# Shaping a nanobody to a Moraxella MoaD/ThiS family protein

A binder that covers a partly polar surface must replace the hydrogen bonds that surface makes to water, while fitting its nonpolar patches closely. The site on this MoaD/ThiS family protein from Moraxella poses both problems: it spans loops, helices and a strand, mixing amides, hydroxyls and histidines with hydrocarbon side chains. All structures and binding outcomes here are computational predictions, and none has been measured.

Target sequence: MPSTKTLEILYFASLAEQAGKDAETIRFDGDTLTELYQYLHNQYGFNLATNKLAVAINHEITHWQSTIHDGDTVAFVPPCGRRLNQWQIYIKAHPPLH

Starting nanobody sequence: EVQLVESGGGLVQAGGSLRLSCAASGFTLSDYNTYWYRQAPGKEREWVAAILAWGLTVYADSVKGRFTISRDNSKNTVYLQMNSLKPEDTAVYYCNVEDISGSGTLYNYWGQGTQVTVSS

A model of the two together, with the target as the first chain:
């Protein structure tokens, strides 16, 4: 049963460069993070090897089989060579709720 | 050929500890994000912990502070150290590697699972 969800998407590092934006609000019919990433990959032509890509829902890193819900904030966190400074800076300003 | 083999499961009393291993062949584990899942009888499979290729570890709330995921690159093996075990931790534990290719296609690799039984 597909239902349209309104999501906020955050892009970091090379994905932000490839998408041409740091954030966007989208409507999306799929249910999982992997479906969402595939949709966005097809839209922007991401060229990052995704085996190292992390994903977060509502500011908490999670797993790729997670179900997404209306109103979720989803972040795609690519590796940052030596450290996670863009994501770490963001999380300090927007800490996850318990 | 890609293969994941879990081991280290068994019967343990509540409060005890076990260390699970996930040995990989056919690929290098440190190039991928590795996940532990578990499935109890009659329940859906649930995520337990992850170690990302670049080293970050994350845990489900139900196991934080009790379980530790780690990786030994020289043995191409990921571990799950489980302490302070409870009967509700009883499940088959699965190792999983997920790869989203450059074309956006998801590939999933699963091991056969290892049974953990925690007796009261």
């Amino acid at each position: 049963m597909p239902s349209t969800k309104t999501l906020e998407i955050l892009y970091f590092a090379s994905l932000a460069e490839q998408a041409g934006k740091d954030a966007e609000t989208i409507r999306f019919d799929g249910d999982t993070l992997t479906e969402l990433y595939q949709y966005l990959h097809n839209q922007y032509g991401f060229n990052l090897a995704t085996n190292k890509l992390a994903v977060a829902i509502n500011h908490e890193i999670t797993h790729w089989q997670s179900t997404i819900h209306d109103g979720d904030t989803v972040a795609f966190v690519p590796p940052c060579g030596r450290r996670l400074n863009q994501w770490q800076i963001y999380i300090k300003a927007h800490p996850p709720l318990h | 050929e890609v293969q994941l083999v879990e081991s280290g499961g068994g019967l343990v009393q509540a409060g005890g500890s076990l260390r699970l291993s996930c040995a990989a062949s056919g690929f290098t584990l440190s190039d991928y994000n590795t996940y532990w899942y578990r499935q109890a009888p009659g329940k859906e499979r649930e995520w337990v912990a992850a170690i990302l290729a670049w080293g970050l570890t994350v845990y489900a709330d139900s196991v934080k502070g009790r379980f530790t995921i780690s990786r030994d690159n020289s043995k191409n093996t990921v571990y799950l150290q489980m302490n302070s075990l409870k009967p509700e931790d009883t499940a088959v534990y699965y190792c999983n590697v997920e790869d989203i290719s450059g074309s956006g296609t998801l590939y999933n690799y699963w091991g056969q699972g290892t049974q953990v039984t925690v007796s009261s």

Residues are numbered sequentially along each chain, without an antibody numbering scheme. Substitutions are always in the nanobody.

In the starting model, the nanobody's CDR1 loop meets target Asn51, Leu53 and His63, while CDR2 lies against target Lys52, Ile61 and Pro79. CDR3 reaches target Thr34, Tyr37, His41, Thr50, Trp64 and Gln65. The nanobody's framework residues Tyr37 and Trp47 also rest on target His63.

## Ile100Ser/Gly104Ala

This CDR3 mutant scores far below the starting design. Ile100 originally packs against target Tyr37, Thr50 and Trp64, with backbone hydrogen bonds to Thr50, whereas Gly104 only grazes target Gln38 and His41. The mutant cannot be placed reliably on the target. Losing the hydrophobic isoleucine is a plausible cause, but the added methyl at 104 may also matter.

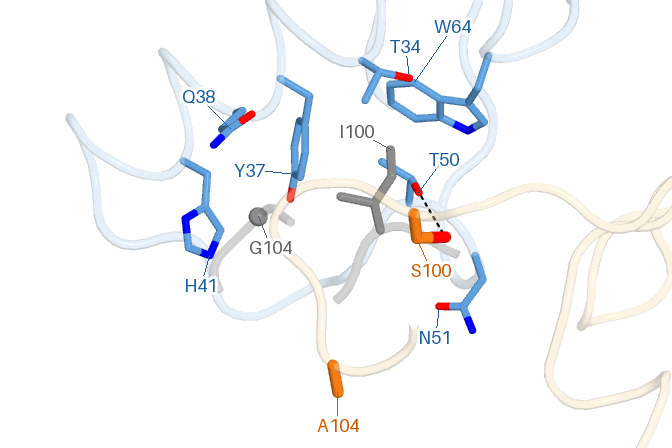
Ile100Ser/Gly104Ala near target Tyr37, Gln38, His41, Thr50 and Trp64, with old side chains gray, new ones orange and target residues blue. Dashes in these pictures mark polar contacts in a single prediction; some don't hold up in repeat predictions, and the text doesn't count them.

## Val58Ser

Val58Ser in CDR2 is predicted to be helpful and is carried forward. Valine packs against target Ile61, while serine merely brushes target His63. The nanobody shifts, bringing its Tyr35 against target Gln65 and moving its Tyr37 hydrogen bond from target His63 to Gln65. Since serine itself contacts so little, the benefit probably comes from this repositioning.

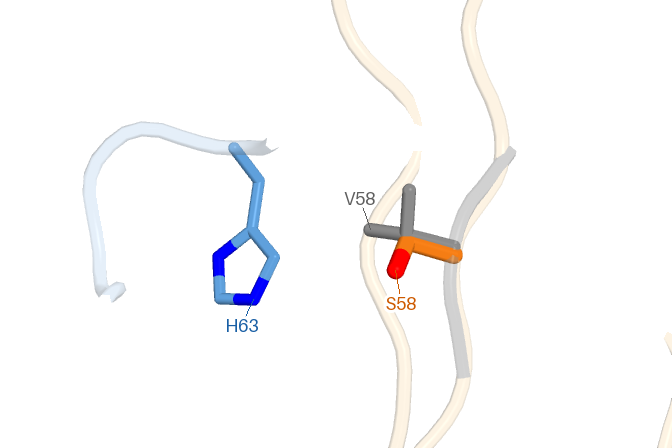
Val58Ser near target His63, with the old binder laid onto the new pose.

## Ala53Ser/Trp54Leu/Asp99Thr/Ser101Thr

These substitutions together score above the best design so far, and all are kept. In CDR2, Trp54 contacts target Ala54, Ile61 and the Leu53 backbone; Leu54 instead nestles among target Lys52, Leu53, Ala54, Pro79 and Leu84, a largely nonpolar patch suited to a branched hydrocarbon. Position 53 stays against target Asn51. In CDR3, Thr99 gives up aspartate's hydrogen bonds to target Thr50 and Asn51, and position 101 remains peripheral. Leucine offers an attractive explanation, though this mutant does not isolate it.

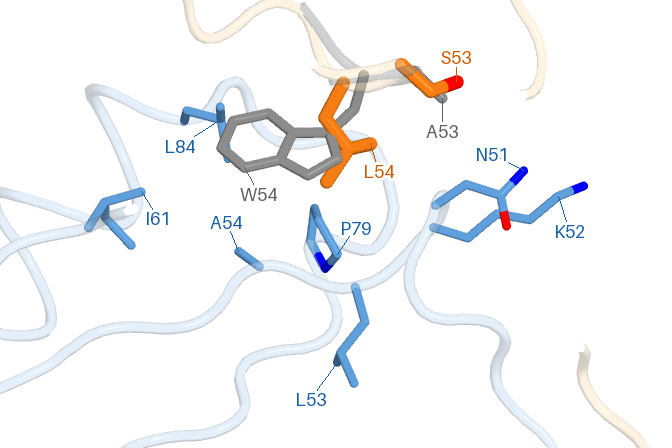
Trp54Leu and Ala53Ser beside target Asn51, Lys52, Leu53, Ala54, Pro79 and Leu84.

## Leu54Trp/Ser58Val/Thr99Asp/Thr101Ser

This combination is predicted to be very harmful. It restores the starting sequence except for Ser53. Trp54 lies along target Val77, Pro78 and Pro79, leaving most of leucine's patch. Val58 returns to target Ile61, Asp99 meets target Asn51, and Ser101 makes little contact. The nanobody's Tyr35 and Tyr37 lose contacts with target Gln65. Ser53 alone evidently cannot sustain the earlier gains.

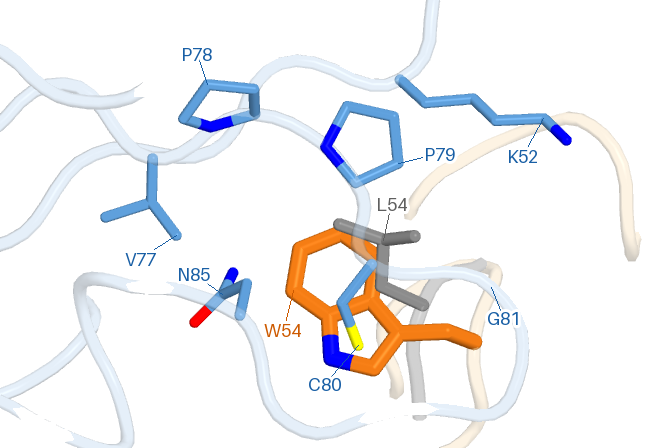
Leu54Trp near target Val77, Pro78 and Pro79, with the old binder laid onto the new pose.

## Leu106Arg

Leu106Arg in CDR3 scores far below the best design so far. Leucine only skims target Thr34 and Gln38, whereas arginine packs against Thr34. Elsewhere, the nanobody's Tyr37 loses its hydrogen bond to target Gln65, and its Leu54 leaves target Pro79 and Leu84. A long, charged side chain at the rim may disturb the fit across the interface.

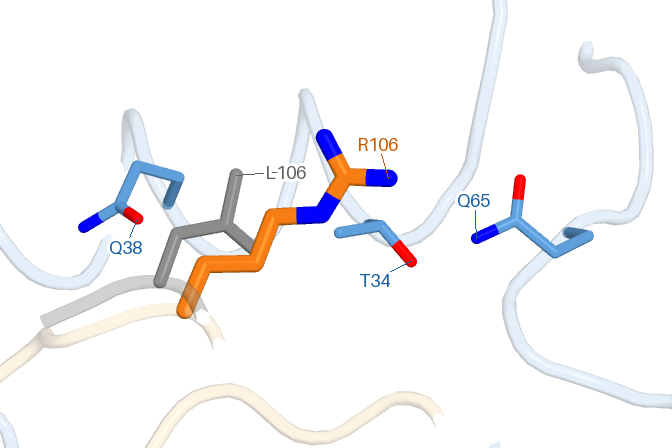
Leu106Arg near target Thr34, Gln38 and Gln65.

## Asp31Glu/Tyr35Ser/Ser53Asp/Gly102Ile

The predicted effect of this set is strongly harmful. Glu31 retains the backbone hydrogen bond to target Asn51, Asp53 forms a salt bridge with target Lys52, and Ile102 adds packing on target Asn47 and Leu48. However, Tyr35 in CDR1 normally lies against target His63 and Gln65 and hydrogen-bonds to the Trp64 backbone; serine offers only a bond to Gln65. The pose shifts, and the lost ring may outweigh the new contacts.

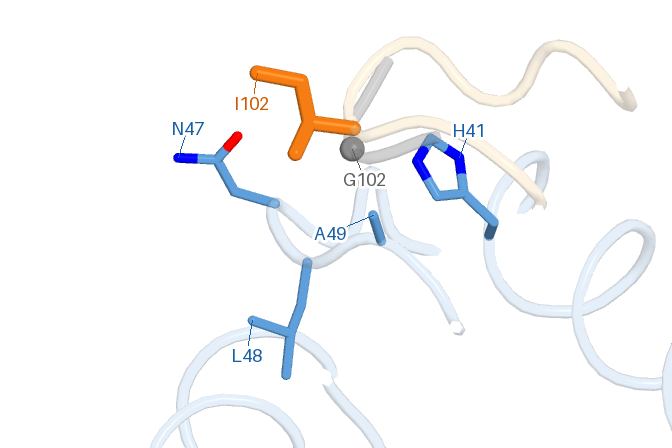
Gly102Ile beside target His41, Asn47, Leu48 and Ala49.

## Gly104Asp

Gly104Asp alone scores far below the best design so far. In that design, the Gly104 backbone hydrogen-bonds to target Gln38 and His41. Aspartate makes only glancing contact with Gln38, and the nanobody moves, pulling its Tyr35 and Tyr37 off target Gln65. Having no side chain, glycine probably permits a close approach or backbone shape that aspartate cannot.

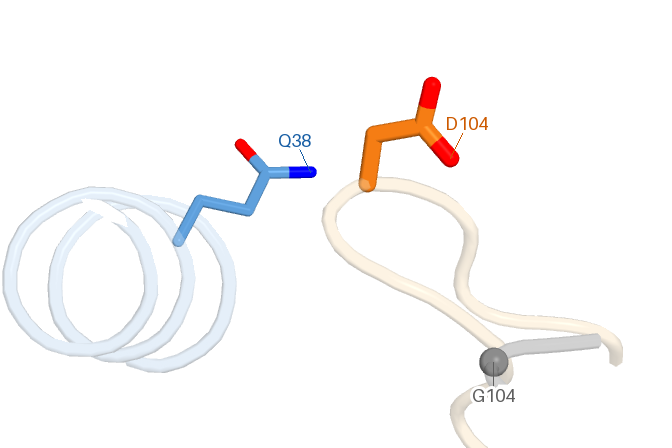
Gly104Asp near target Gln38, with the old binder laid onto the new pose.

## Ala50Val/Gly55Gln/Leu56Ile/Gly104Lys

This mutant is predicted to be very harmful. In CDR2, Val50 loses alanine's packing on target His63, Gln55 finds no lasting partner, and residue 56 moves from target Thr62 to Leu84. Lys104 lacks glycine's backbone hydrogen bonds. The pose shifts and packing on target Gln65 is lost, resembling Gly104Asp, although the CDR2 substitutions may share the blame.

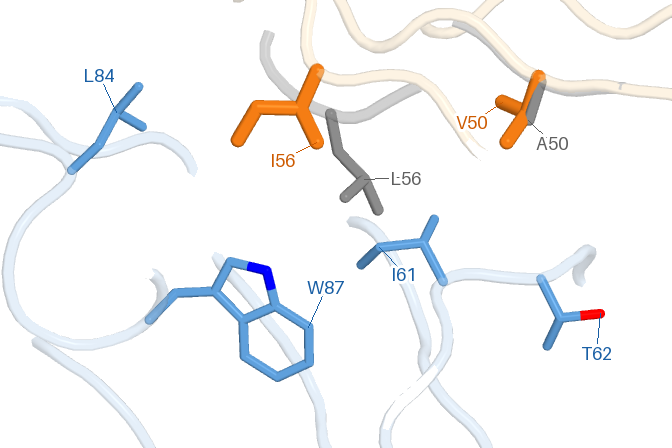
Leu56Ile and Ala50Val near target Ile61, Thr62 and Leu84, with the old binder laid onto the new pose.

## Tyr35Phe/Leu52Tyr

The pair scores well below the best design so far, by a large margin. Phe35 keeps a ring against target His63 but loses Gln65 and, lacking a hydroxyl, the bond to the target Trp64 backbone. In CDR2, Leu52 rests on target His63, while Tyr52 reaches target Leu53, Ala54, Trp87 and the Thr62 backbone. Either the missing hydroxyl or the larger residue at 52 could be responsible.

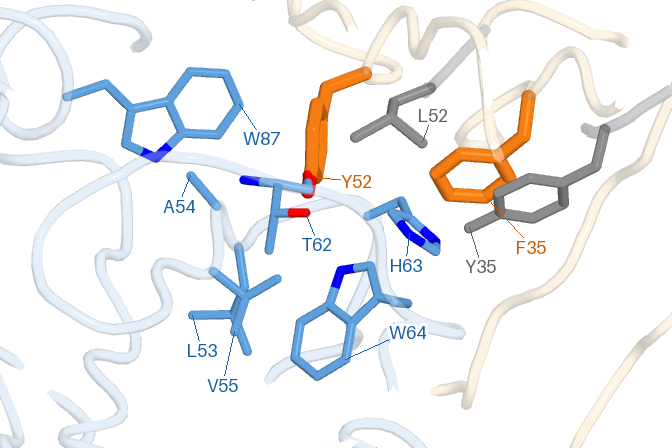
Leu52Tyr and Tyr35Phe near target Leu53, Ala54, Thr62, His63, Trp64 and Trp87.

## Tyr35Glu/Gly104Tyr

These substitutions are predicted to be severely harmful, and no dependable pose emerges. Glutamate removes the ring that lies against target His63 and Gln65, while tyrosine adds bulk where glycine approaches target Gln38 and His41. Both sides of the interface may suffer, but their contributions cannot be separated.

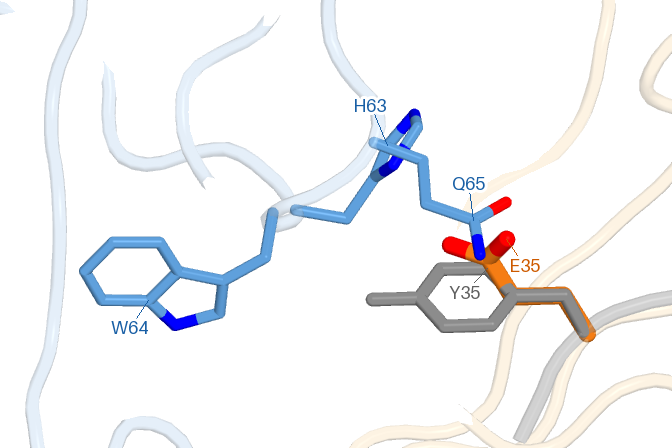
Tyr35Glu near target His63, Trp64 and Gln65, with the mutant laid onto the earlier design's pose.

## Tyr35Phe/Ser53Thr/Ser58Gly/Ser103Leu

This mutant scores far below the best design so far, and its placement is uncertain. Of the serines replaced, Ser53 packs on target Asn51, while Ser58 and Ser103 lightly touch target His63 and His41, respectively. Removal of the Tyr35 hydroxyl again accompanies a poor outcome, which suggests a role without establishing one.

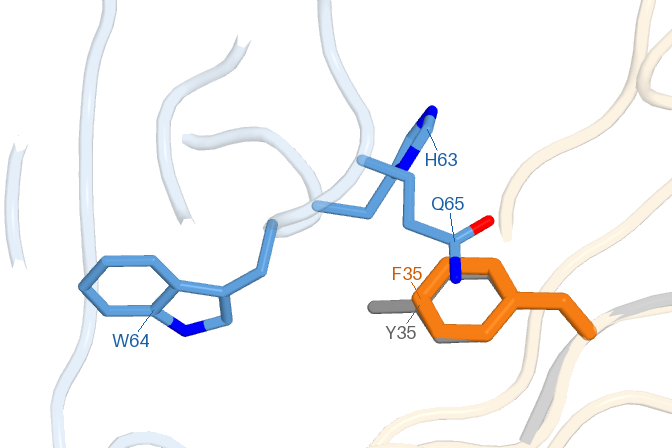
Tyr35Phe near target His63, Trp64 and Gln65, with the mutant laid onto the earlier design's pose.

## Leu54Phe

Leu54Phe is predicted to be very harmful. Of leucine's partners, target Lys52, Leu53, Ala54, Pro79 and Leu84, phenylalanine keeps only Lys52. The nanobody's Tyr35 and Tyr37 also stop packing on target Gln65. Both side chains are hydrophobic, so shape is the likely difference: a flat, rigid ring seems to fit this patch less well, as the tryptophan mutant also suggests.

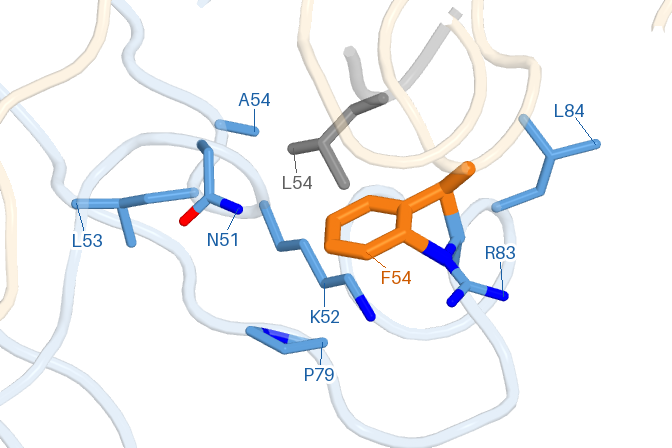
Leu54Phe near target Lys52, Leu53, Ala54, Pro79 and Leu84.

## Asn33Phe/Leu52Ile/Ser53Glu/Leu54Ala

This set scores far below the best design so far. In CDR1, Asn33 hydrogen-bonds to the target Thr50 backbone; phenylalanine instead packs on target Lys52, Leu53 and Ala54. Ile52 moves from target His63 to Ile61, and Glu53 forms a salt bridge with target Lys52. Alanine at 54 makes no consistent contact, and the pose shifts. As with Asp53, the salt bridge is not enough to rescue the mutant.

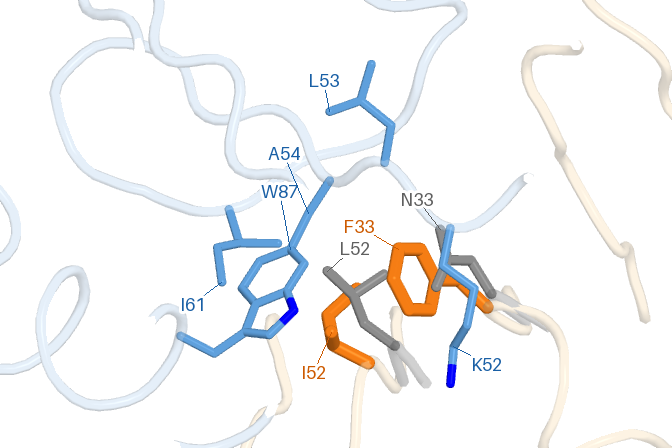
Asn33Phe and Leu52Ile near target Lys52, Leu53, Ala54 and Ile61, with the old binder laid onto the new pose.

## Glu98Gly/Thr99Glu/Ile100Leu/Gly102Ile

These CDR3 substitutions are predicted to be strongly harmful. Glu98 hydrogen-bonds to target Thr34 and packs against Thr34 and Gln65, all of which glycine forfeits. Leu100 preserves isoleucine's backbone bonds to target Thr50 but also loses Thr34. Glu99 and Ile102 add packing on target Asn51 and Asn47, respectively. The pose shifts, perhaps because the loop no longer holds target Thr34.

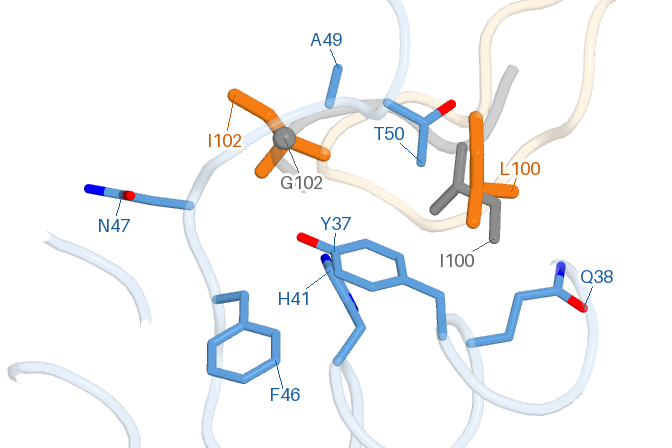
Ile100Leu and Gly102Ile near target Tyr37, Gln38, His41, Asn47 and Thr50.

## Glu98Asp

Glu98Asp scores far below the best design so far. Aspartate keeps the negative charge, and it both packs against and hydrogen-bonds to target Gln65, but it loses target Thr34. Being shorter by one methylene, it apparently cannot span both residues. Reach, and not just charge, seems to matter here.

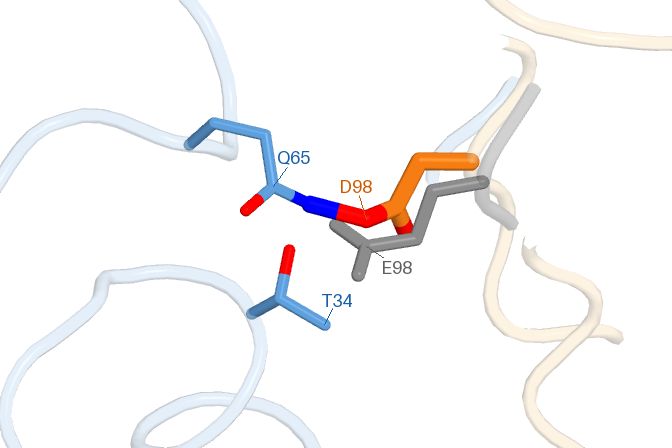
Glu98Asp near target Thr34 and Gln65.

## Gly104Leu/Leu106Asp

This pair is predicted to be very harmful, and modelling yields no trustworthy complex. Leucine adds bulk where the Gly104 backbone bonds to target Gln38 and His41, while aspartate introduces charge where Leu106 grazes target Thr34 and Gln38. Each position has already proved sensitive on its own, so either could account for the result.

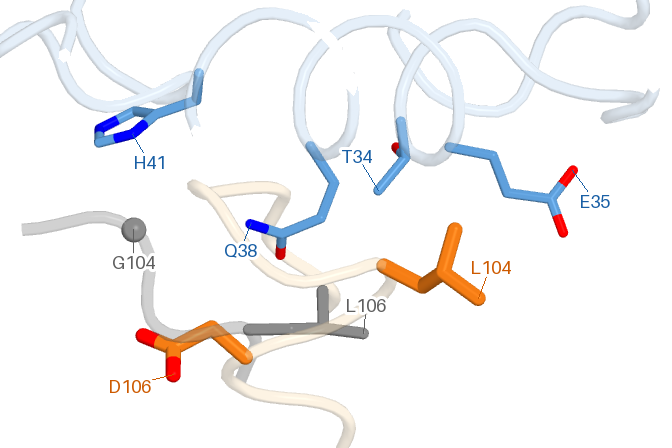
Gly104Leu/Leu106Asp near target Thr34, Glu35, Gln38 and His41, with the mutant laid onto the earlier design's pose.

## Leu56Phe/Gly102Thr

This pair is predicted to be helpful and becomes the best design so far. Phe56 keeps leucine's contact with target Thr62 and extends to Ile61. Thr102 retains glycine's backbone hydrogen bond to target His41 while adding packing on target Asn47 and Leu48. Both appear to enlarge the interface without sacrificing existing contacts, though neither is tested alone. Ile102 makes similar contacts, so its earlier poor outcomes may reflect the accompanying substitutions.

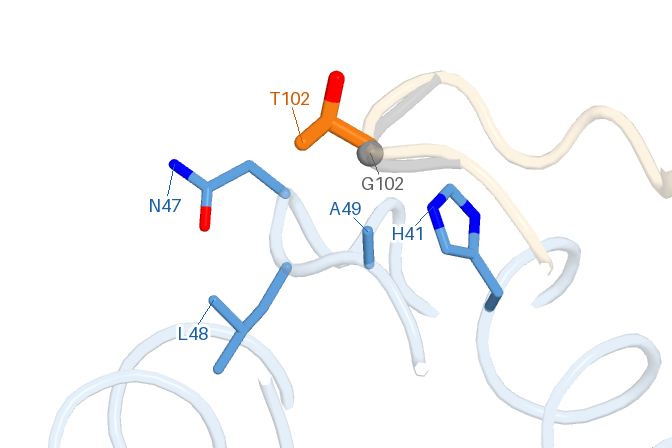
Gly102Thr beside target His41, Asn47, Leu48 and Ala49.

## Asn33Phe/Gly104Arg

This mutant scores far below the best design so far and has no credible docked arrangement. Phenylalanine cannot reproduce the Asn33 side chain's hydrogen bond to the target Thr50 backbone, and arginine may crowd the approach of residue 104 to target His41. Either loss is plausible.

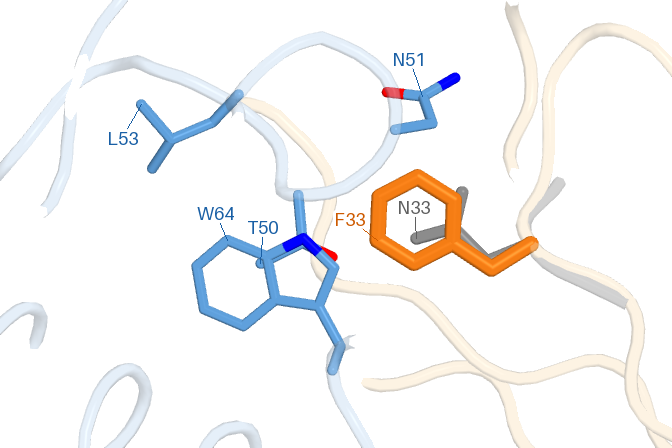
Asn33Phe near target Thr50, Asn51, Leu53 and Trp64, with the mutant laid onto the earlier design's pose.

## Ser53Tyr/Ser58Lys/Thr99Tyr/Gly104Tyr

The combination is predicted to be severely harmful, leaving the pose unresolved. Large side chains replace Ser53 against target Asn51, Ser58 near target His63, Thr99, which now hydrogen-bonds to target Thr50, and Gly104 at target His41. Crowding is a reasonable inference, but there are no reliable contacts to locate it.

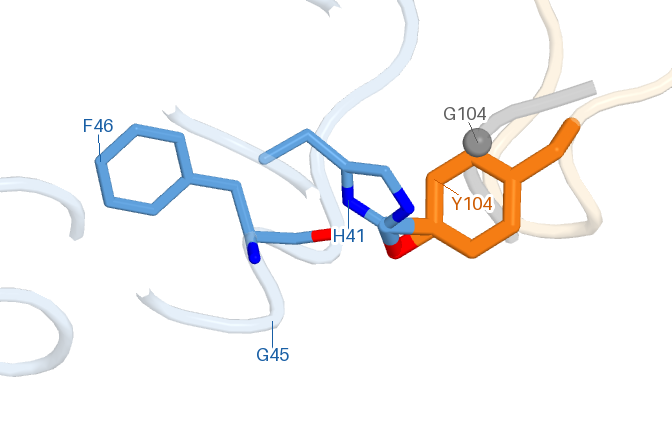
Gly104Tyr near target His41, Gly45 and Phe46.

## The resulting design

The best design overall carries Ala53Ser/Trp54Leu/Leu56Phe/Val58Ser/Asp99Thr/Ser101Thr/Gly102Thr. It scores far above the starting nanobody, and its interface is predicted with confidence.

Final nanobody sequence: EVQLVESGGGLVQAGGSLRLSCAASGFTLSDYNTYWYRQAPGKEREWVAAILSLGFTSYADSVKGRFTISRDNSKNTVYLQMNSLKPEDTAVYYCNVETITTSGTLYNYWGQGTQVTVSS

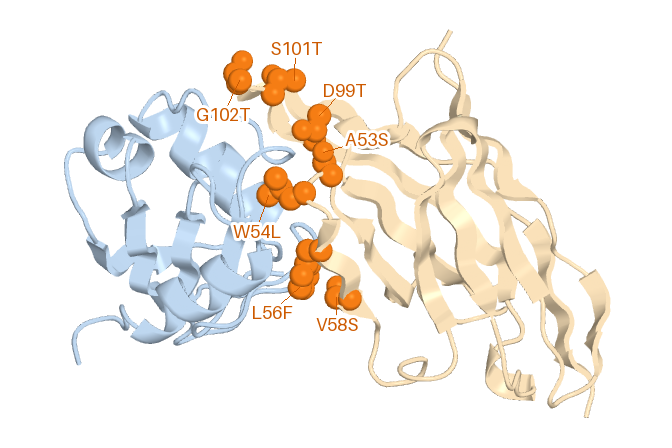
The final complex, with the target pale blue, the binder pale orange and side chains that differ from the start shown as orange spheres.

## What this target wants from a binder

The predictions favor leucine at nanobody position 54, fitted to the patch around target Leu53, Ala54, Pro79 and Leu84. They favor glutamate at 98, long enough to join target Thr34 and Gln65, and glycine at 104, whose backbone approaches target His41. Serine is preferred to valine at 58, apparently because it lets the nanobody's Tyr35 and Tyr37 engage target Gln65. Each preference is supported by a single substitution.

Evidence from combined substitutions is less direct. It favors keeping Tyr35, with its ring on target His63 and its hydroxyl available to the Trp64 backbone; polar Asn33 at the target Thr50 backbone; and hydrophobic Ile100 among target Thr34, Tyr37, Gln38 and Thr50. At the edges, Phe56 and Thr102 together add useful predicted packing on target Ile61, Asn47 and Leu48.

The predictions disfavor aromatic rings at 54, a shortened acid at 98, arginine at 106 and, in every mutant tried, a side chain at 104. New salt bridges or extra packing do not rescue mutants that lose the established contacts, and loosening the hold on target Gln65 is a recurring warning sign.